This site asks a binder to cover hydrocarbon and satisfy charge on the same largely helical surface. Leucine, isoleucine and aromatic side chains lie among arginines, lysine, glutamate and amides, whose polar ends need partners if they are to give up water. The target is a DUF1311 domain-containing protein from Dyadobacter, and the binder is a 120-residue nanobody. All structures and binding outcomes here are computed, and none comes from an assay.

Target sequence: MKKYLLASLIFLVSLNISFGQVNENSYAKAEKEINSVYQKILQEYATDKEFIKNLRSSQRLWIQFRDAEVKARYPDREPGYYSRVHSMCLANLKTELTNERIKTLRVWLAGIEEGNVCAGSVKRKH

Starting nanobody: QVQLQESGGGLVQAGGSLRLSCAASGSILEFYNVGWYRQAPGKQRELVAHSNLFGDITYADSVKGRFTISRDNAKNTVYLQMNSLKPEDTAVYYCNADNGIFGVVYEDYWGQGTQVTVSS

Predicted starting complex, target first:
């Protein structure tokens, strides 16, 4: 009876640790991807100084916004308030927000159809 | 690939000043986090001054008020102005550049280092 209870507890702890690590790896991949996309945009658009200035400002504010959103969803609480998989929840939210930003930034790499009057700083698509 | 070349090291008396330069080639240094690190004999390499790619600057407590990191984007160069030098500042100084926006480094580059020796 006690033996099966301990085995069940060890299994649940192992599962929680595994989920947390997997989600942190998914966030690491999203973070690496946004870093790469951002750097590619800077290099491709380096001669458009006004755009580069505004993109840098936009990205800085977005990092602050993302961190604020995480704090709004998961505000600081007393120890024990959140479940044992809280780090997974944080990683999932950061990943989702980061993926949304990547989608927005990829517009500058993909370009916009010729004739679109809303292209702004975005290059033309062939 | 980014190549970094430090210059400006040397021997200086305590209380004196030196200006280190780090010139980059092969990429635009403005788009990188840049930092100065130092390694004294028998010690681990430590951060001295850092300027992230957004322009935020941090200093090691031991150098605050004495050292200033700056950039000259037109020259693709980063500087470390070192004033009120102390014997404890004796080390090899390294320039580093990386492209991380969240403190996770995906590509980084190091110079070969320049010796700074502060005599008492």

Numbering is sequential along each chain, with no antibody scheme applied. Every mutation is in the binder, and each step is made on and compared with the working design, the best so far.

Step 1 combines p.Asp56Gly in CDR2 with p.Asn99Asp, p.Gly100Arg and p.Tyr106Arg in CDR3. Binder Asp56 forms a salt bridge with target Arg60, Asn99 makes a backbone hydrogen bond to target Asn35, and Gly100 grazes that asparagine. Binder Tyr106 lies against target Glu31 and Lys32, hydrogen bonding to the glutamate. According to the prediction, this variant binds far worse than the starting design, which stays. No reliable pose emerges. Losing a salt bridge and putting arginine beside a lysine are both possible costs.

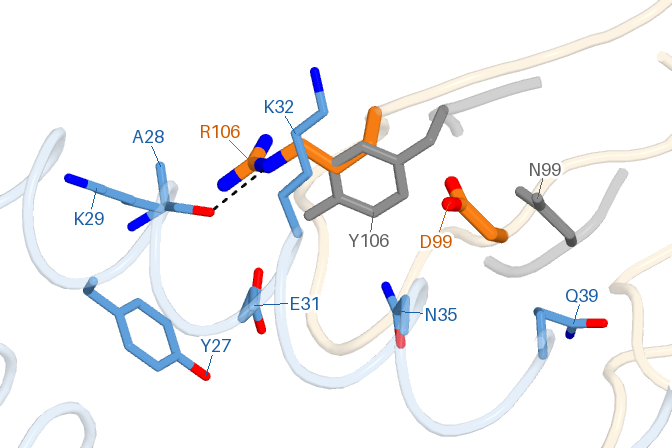
Binder p.Tyr106Arg and p.Asn99Asp near target Glu31, Lys32 and Asn35, with old side chains gray, new ones orange and target residues blue. Each close-up shows one of several predicted models, with close polar atoms joined by dashes; the description keeps to bonds found in a majority of the models.

Step 2 makes p.Ile101Trp and p.Phe102Glu in CDR3. Binder Ile101 rests on target Asn35 and Tyr38, with a backbone hydrogen bond to Asn35, while Phe102 nestles among target Glu31, Ile34, Trp62, Ile63 and Arg66. Should these mutations be adopted, the target is expected to be held far more weakly, so they are dropped. The complex cannot be placed with confidence. A carboxylate probably suits this partly hydrophobic pocket poorly, and tryptophan may crowd its neighbors.

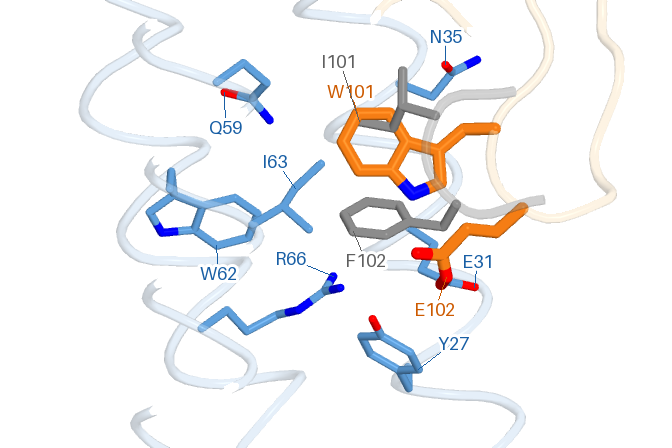
Binder p.Phe102Glu and p.Ile101Trp with target Glu31, Asn35, Trp62, Ile63 and Arg66.

Step 3 pairs p.Asp56Glu, lengthening the acid that meets target Arg60, with p.Gly100Leu, at the glycine skimming target Asn35. Following these mutations, the nanobody is predicted to bind far more weakly, and neither is kept. Its pose is uncertain. Leucine may lack room or restrict the loop, and the longer acid may misalign the salt bridge.

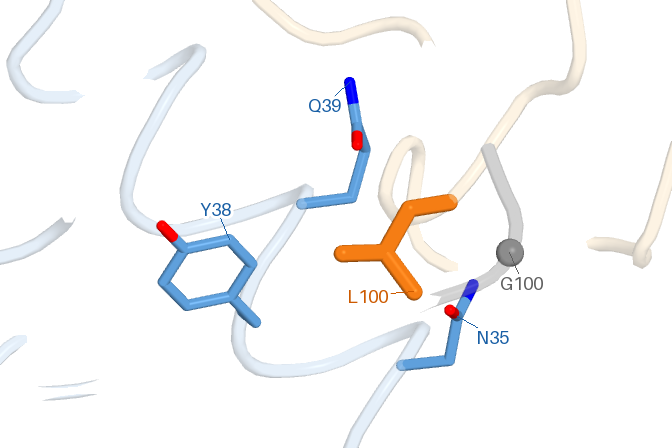
Binder p.Gly100Leu laid onto the earlier pose, near target Asn35, Tyr38 and Gln39.

Step 4 again uses p.Asp56Glu opposite target Arg60, now with p.Phe102Val in the pocket by target Trp62 and Ile63. Checked in silico, the pair looks like a downgrade and is set aside. There are no dependable contacts to read. Valine probably underfills the ring's space, although the glutamate could also contribute.

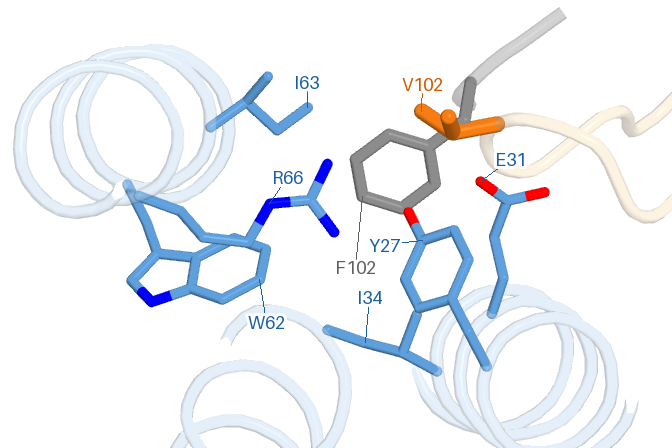
Binder p.Phe102Val laid onto the earlier pose, among target Ile34, Trp62, Ile63 and Arg66.

Step 5 brings p.Glu30Arg, p.Phe54Tyr, p.Phe102Tyr and p.Tyr106His. Binder Glu30, in CDR1, forms a salt bridge with target Arg56. Binder Phe54, in CDR2, covers target Arg56, Gln59, Arg60 and Ile63, with a backbone hydrogen bond to Arg60. Binder Phe102 fills its pocket, and Tyr106 meets target Glu31 and Lys32. With these in place, the binder plausibly binds far worse, as modelled, and the working design stands. No trustworthy arrangement results. Turning a salt bridge into a meeting of arginines is a natural suspect, but the added hydroxyls and the histidine cannot be cleared.

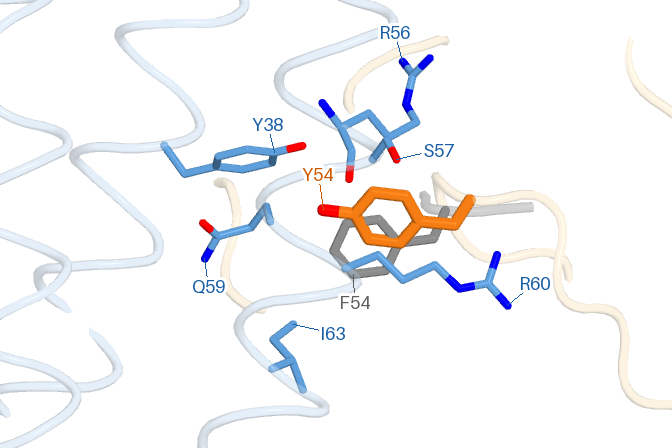
Binder p.Phe54Tyr laid onto the earlier pose, beside target Arg56, Gln59, Arg60 and Ile63.

Step 6 tries p.Phe31Tyr, p.Leu53Trp, p.Ile101Thr and p.Val104Asn. Binder Phe31 sits on target Leu42, Ala46 and Ile52, and Leu53 makes a backbone hydrogen bond to target Arg56. Binder Ile101 lies on target Asn35 and Tyr38, and Val104 on target Glu31. The prediction has this variant binding far worse, so it is discarded. Its placement is unresolved. A hydroxyl on the hydrophobic patch, a bulky indole or less hydrocarbon in CDR3 could each be responsible.

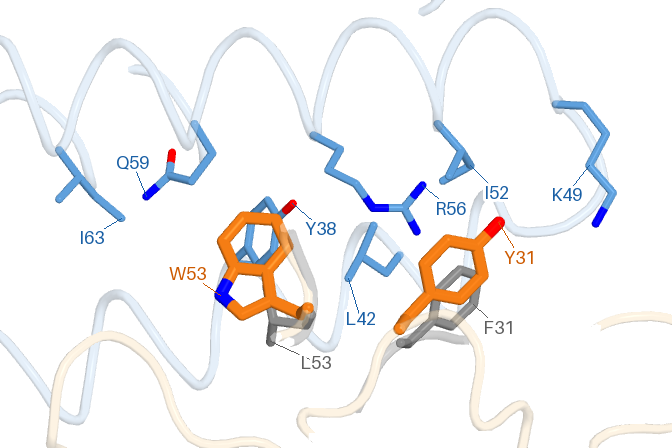
Binder p.Phe31Tyr and p.Leu53Trp laid onto the earlier pose, with target Tyr38, Leu42, Ile52 and Arg56.

Step 7 makes p.Phe31Ile, on the patch around target Leu42, and p.Asn99Leu, at the backbone hydrogen bond to target Asn35. If both are adopted, the computed hold on the target is far weaker, and they go no further. The model offers no firm pose. Isoleucine may not match the ring's reach, and leucine brings a nonpolar group up to the target's amides.

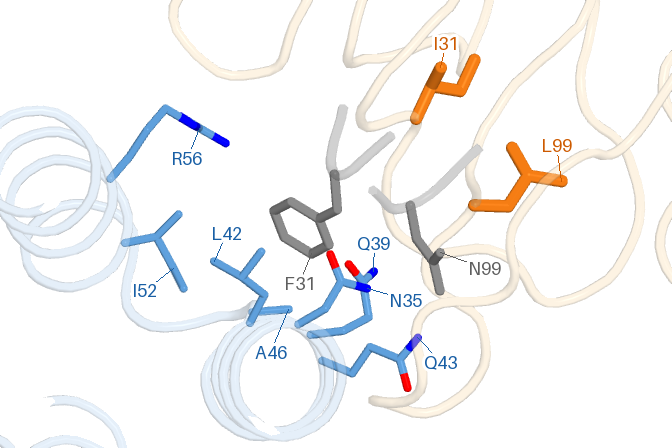
Binder p.Phe31Ile and p.Asn99Leu laid onto the earlier pose, with target Asn35, Gln39, Leu42 and Ile52.

Step 8 combines p.Tyr32Phe in CDR1 with p.Tyr106Asp. Binder Tyr32 only brushes target Gln39 and Gln43, whereas Tyr106 hydrogen bonds to target Glu31 and lies against it and Lys32. After these mutations, the nanobody is predicted to bind more strongly, and this becomes the working design. Binder Phe32 now settles on target Gln39, and Asp106 keeps the contact with target Lys32 while giving up Glu31. Binder Val104 gains contact with target Lys32 and a backbone hydrogen bond to target Asn35. Removing the hydroxyl may let the ring sit closer, and an acid should complement the lysine, though no salt bridge is seen. Neither mutation can take sole credit.

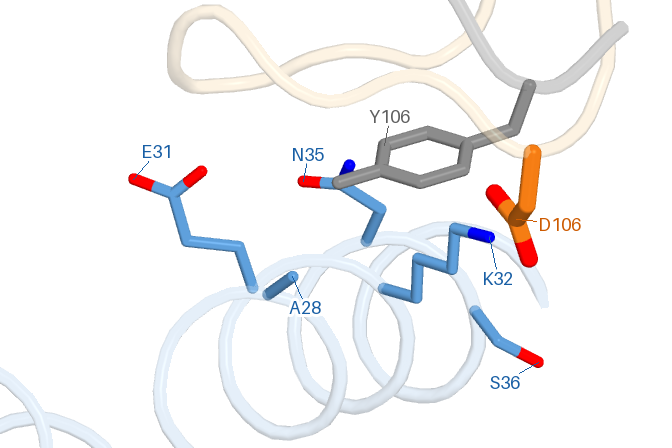
Binder p.Tyr106Asp near target Glu31, Lys32 and Asn35.

Step 9 is p.Phe54Gly alone, removing the ring that now lies on target Gln59, Arg60 and Ile63. In silico, this looks like a large downgrade, and the phenylalanine stays. No convincing pose remains. The ring probably matters because it covers the isoleucine and the hydrocarbon stems of the polar side chains, although glycine may also loosen CDR2.

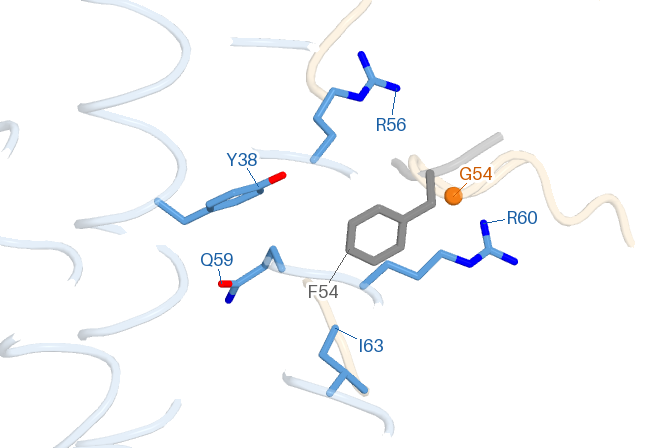
Binder p.Phe54Gly laid onto the earlier pose, opposite target Gln59, Arg60 and Ile63.

Step 10 makes p.Phe32Ile and p.Leu53Ile. Binder Phe32 leans on target Gln39, and Leu53 retains its backbone hydrogen bond to target Arg56. With both in place, the modelled binder plausibly binds far worse, so the pair is rejected. The new contacts cannot be established. A branched side chain may cover the glutamine less well than a flat ring, but the two effects are not separated.

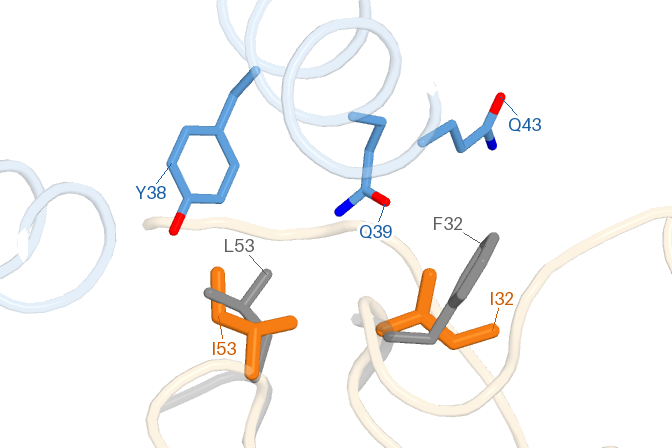
Binder p.Leu53Ile and p.Phe32Ile with target Tyr38, Gln39 and Gln43.

Step 11 is p.Gly100Asp, at the CDR3 residue that just reaches target Asn35. According to the prediction, the variant binds worse than the working design, so glycine is retained. The aspartate still only grazes that asparagine. Binder Phe102 gains contact with target Ile34, but Ile101 loses both its backbone hydrogen bond to target Asn35 and its contact with target Tyr38. A side chain here seems to shift the loop, which would also fit the earlier losses involving arginine and leucine.

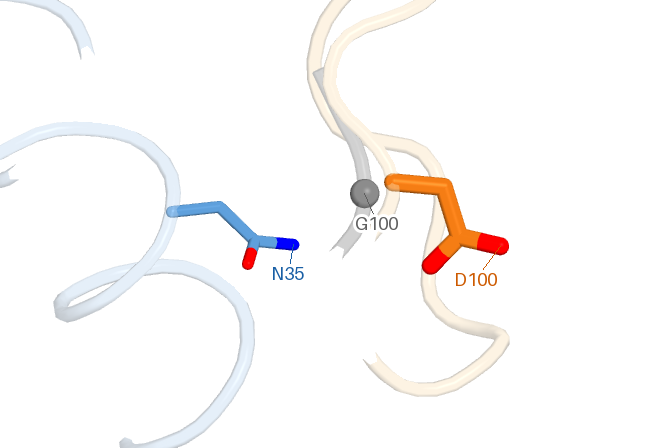
Binder p.Gly100Asp beside target Asn35.

Step 12 alters CDR3 with p.Asn99Gln, p.Gly100Glu, p.Val104Thr and p.Asp106Phe. Binder Asn99 now lightly touches target Asn35, Ser36 and Gln39, with Gly100 also skimming Asn35. Binder Val104 lies on target Glu31 and Lys32 and makes backbone hydrogen bonds to Glu31 and Asn35, while Asp106 meets target Lys32. Should this set be adopted, the target is predicted to be held far more weakly, so the working design is unchanged. The pose is indeterminate. Replacing the glycine and removing the acid beside the lysine are both reasonable explanations.

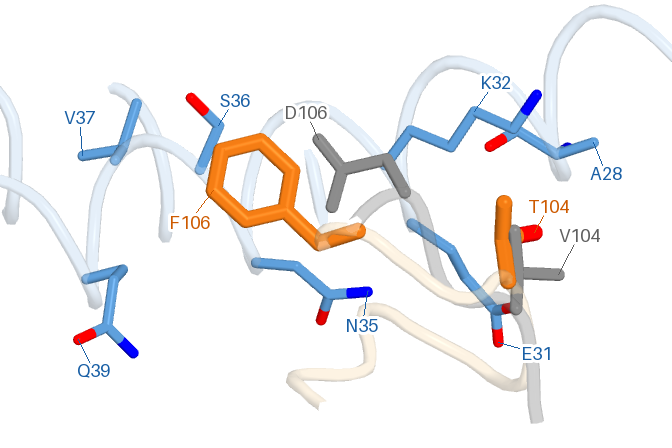
Binder p.Asp106Phe and p.Val104Thr laid onto the earlier pose, near target Glu31, Lys32 and Asn35.

Step 13 combines p.Leu53Ile, p.Ile101Met, p.Val104Thr and p.Glu107Asp. Binder Leu53 has its backbone bond to target Arg56, and Ile101 now touches target Ile34, Asn35, Tyr38 and Ile63, with a backbone bond to Asn35. Binder Val104 engages target Glu31, Lys32 and Asn35, while Glu107 has no lasting target contact. Following these mutations, the nanobody is computed to bind more strongly, and all are carried forward.

Binder Ile53 keeps the backbone bond and adds contact with target Tyr38. Binder Met101 preserves the isoleucine's contacts and reaches target Gln59 too. Binder Thr104 trades the valine's contacts for a hydrogen bond to target Glu31, and Asp107 remains unengaged. Elsewhere, binder Phe54 gains target Arg56 and Phe102 gains target Ile34. Flexible methionine may fill the space between helices better, and threonine offers the glutamate a hydroxyl, but the credit belongs to the set. Since p.Leu53Ile and p.Val104Thr are tolerated here, the losses in steps 10 and 12 more likely come from their companions.

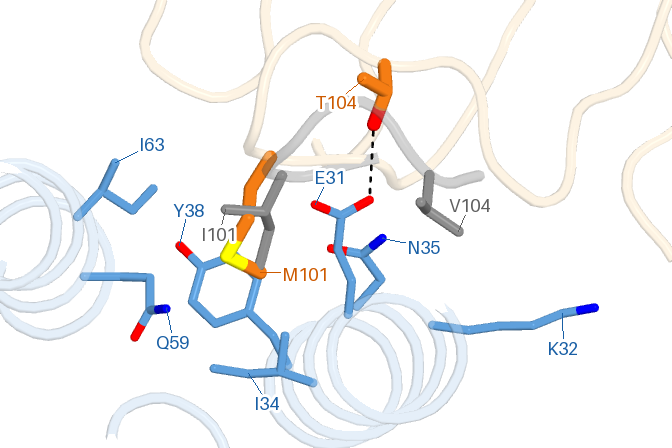
Binder p.Ile101Met and p.Val104Thr with target Glu31, Ile34, Asn35, Tyr38, Gln59 and Ile63.

Step 14 pairs p.Glu30Asp, shortening the acid bridged to target Arg56, with p.Phe102Ile, in the pocket by target Ile34, Trp62 and Arg66. Checked computationally, this looks like a large downgrade and is not kept. The binder has no well-defined placement. Aspartate may fall short of the arginine, and isoleucine lacks the broad face that a ring offers the pocket.

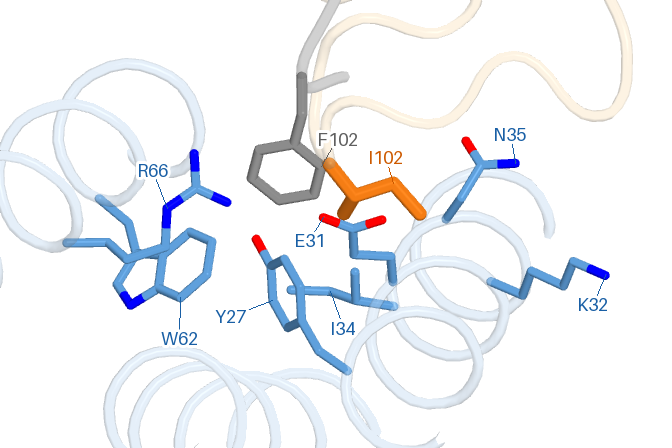
Binder p.Phe102Ile among target Glu31, Ile34, Trp62 and Arg66.

Step 15 makes p.Asn99Asp, p.Gly100Glu, p.Met101Ile and p.Asp107Glu. Binder Asn99 rests on target Gln39, Gly100 brushes target Asn35, Met101 spans from target Ile34 and Tyr38 to Gln59 and Ile63, and Asp107 has no steady partner. With these in place, the binder plausibly binds far worse in the model, and the working design stands. No pose can be trusted. The reversions restore residues that were workable earlier, so the adjacent new acids, one displacing the glycine, are the likelier cause.

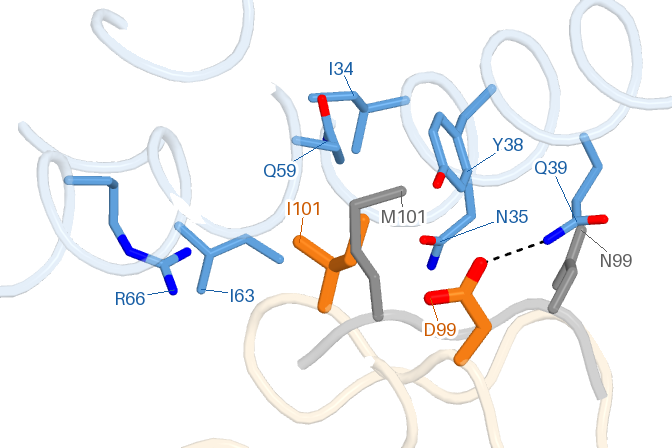
Binder p.Met101Ile and p.Asn99Asp with target Asn35, Tyr38, Gln39 and Gln59.

Step 16 is p.Leu29Ile, at a CDR1 position with no persistent target contact. According to the prediction, the variant binds better, and it becomes the working design. The isoleucine does not engage the target either, while binder Ser27 loses a hydrogen bond to target Gln43 and Phe54 loses contact with target Arg56. The contacts do not explain the gain, though an effect on loop shape is possible.

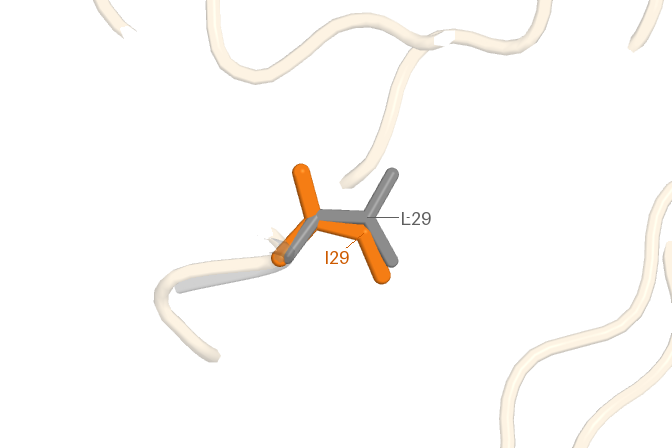
Binder p.Leu29Ile, with no target residue close enough to be drawn.

The best design overall carries p.Leu29Ile, p.Tyr32Phe, p.Leu53Ile, p.Ile101Met, p.Val104Thr, p.Tyr106Asp and p.Glu107Asp. It is predicted to bind far better than the start, with moderate confidence in the interface.

Final nanobody: QVQLQESGGGLVQAGGSLRLSCAASGSIIEFFNVGWYRQAPGKQRELVAHSNIFGDITYADSVKGRFTISRDNAKNTVYLQMNSLKPEDTAVYYCNADNGMFGTVDDDYWGQGTQVTVSS

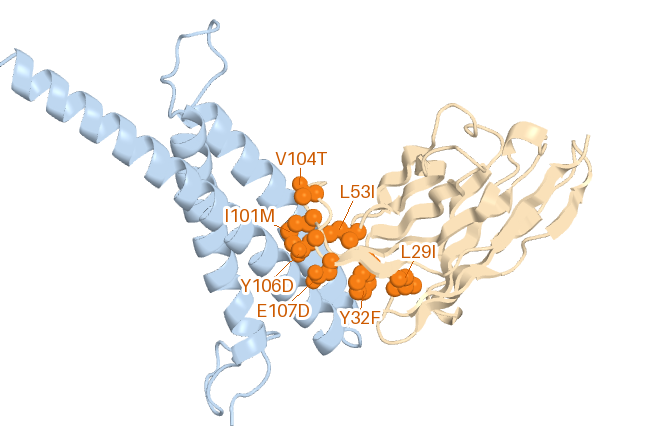
The final complex, with the target pale blue, the binder pale orange and side chains that differ from the start as orange spheres.

The predictions favor a binder with phenylalanines at position 31 on target Leu42, Ala46 and Ile52, at 32 on target Gln39, at 54 across target Gln59, Arg60 and Ile63, and at 102 in the pocket by target Trp62. They favor a flexible hydrophobic side chain at binder position 101 and retain binder Glu30 and Asp56 against target Arg56 and Arg60. Binder Asp106 meets target Lys32 and, in the final model, hydrogen bonds to target Asn35, beside binder Asn99. Backbone hydrogen bonds from binder Ile28, Phe31, Ile53 and Met101 to target Gln43, Gln39, Arg56 and Asn35, respectively, complete the fit.

The clearest things to avoid are stripping the ring from binder Phe54 and replacing Gly100, as each position has a predicted loss from a single mutation. Swapping the other rings, replacing binder Asn99, or changing the length or charge of the salt-bridging acids also looks unfavorable, but that evidence comes only from combined mutations.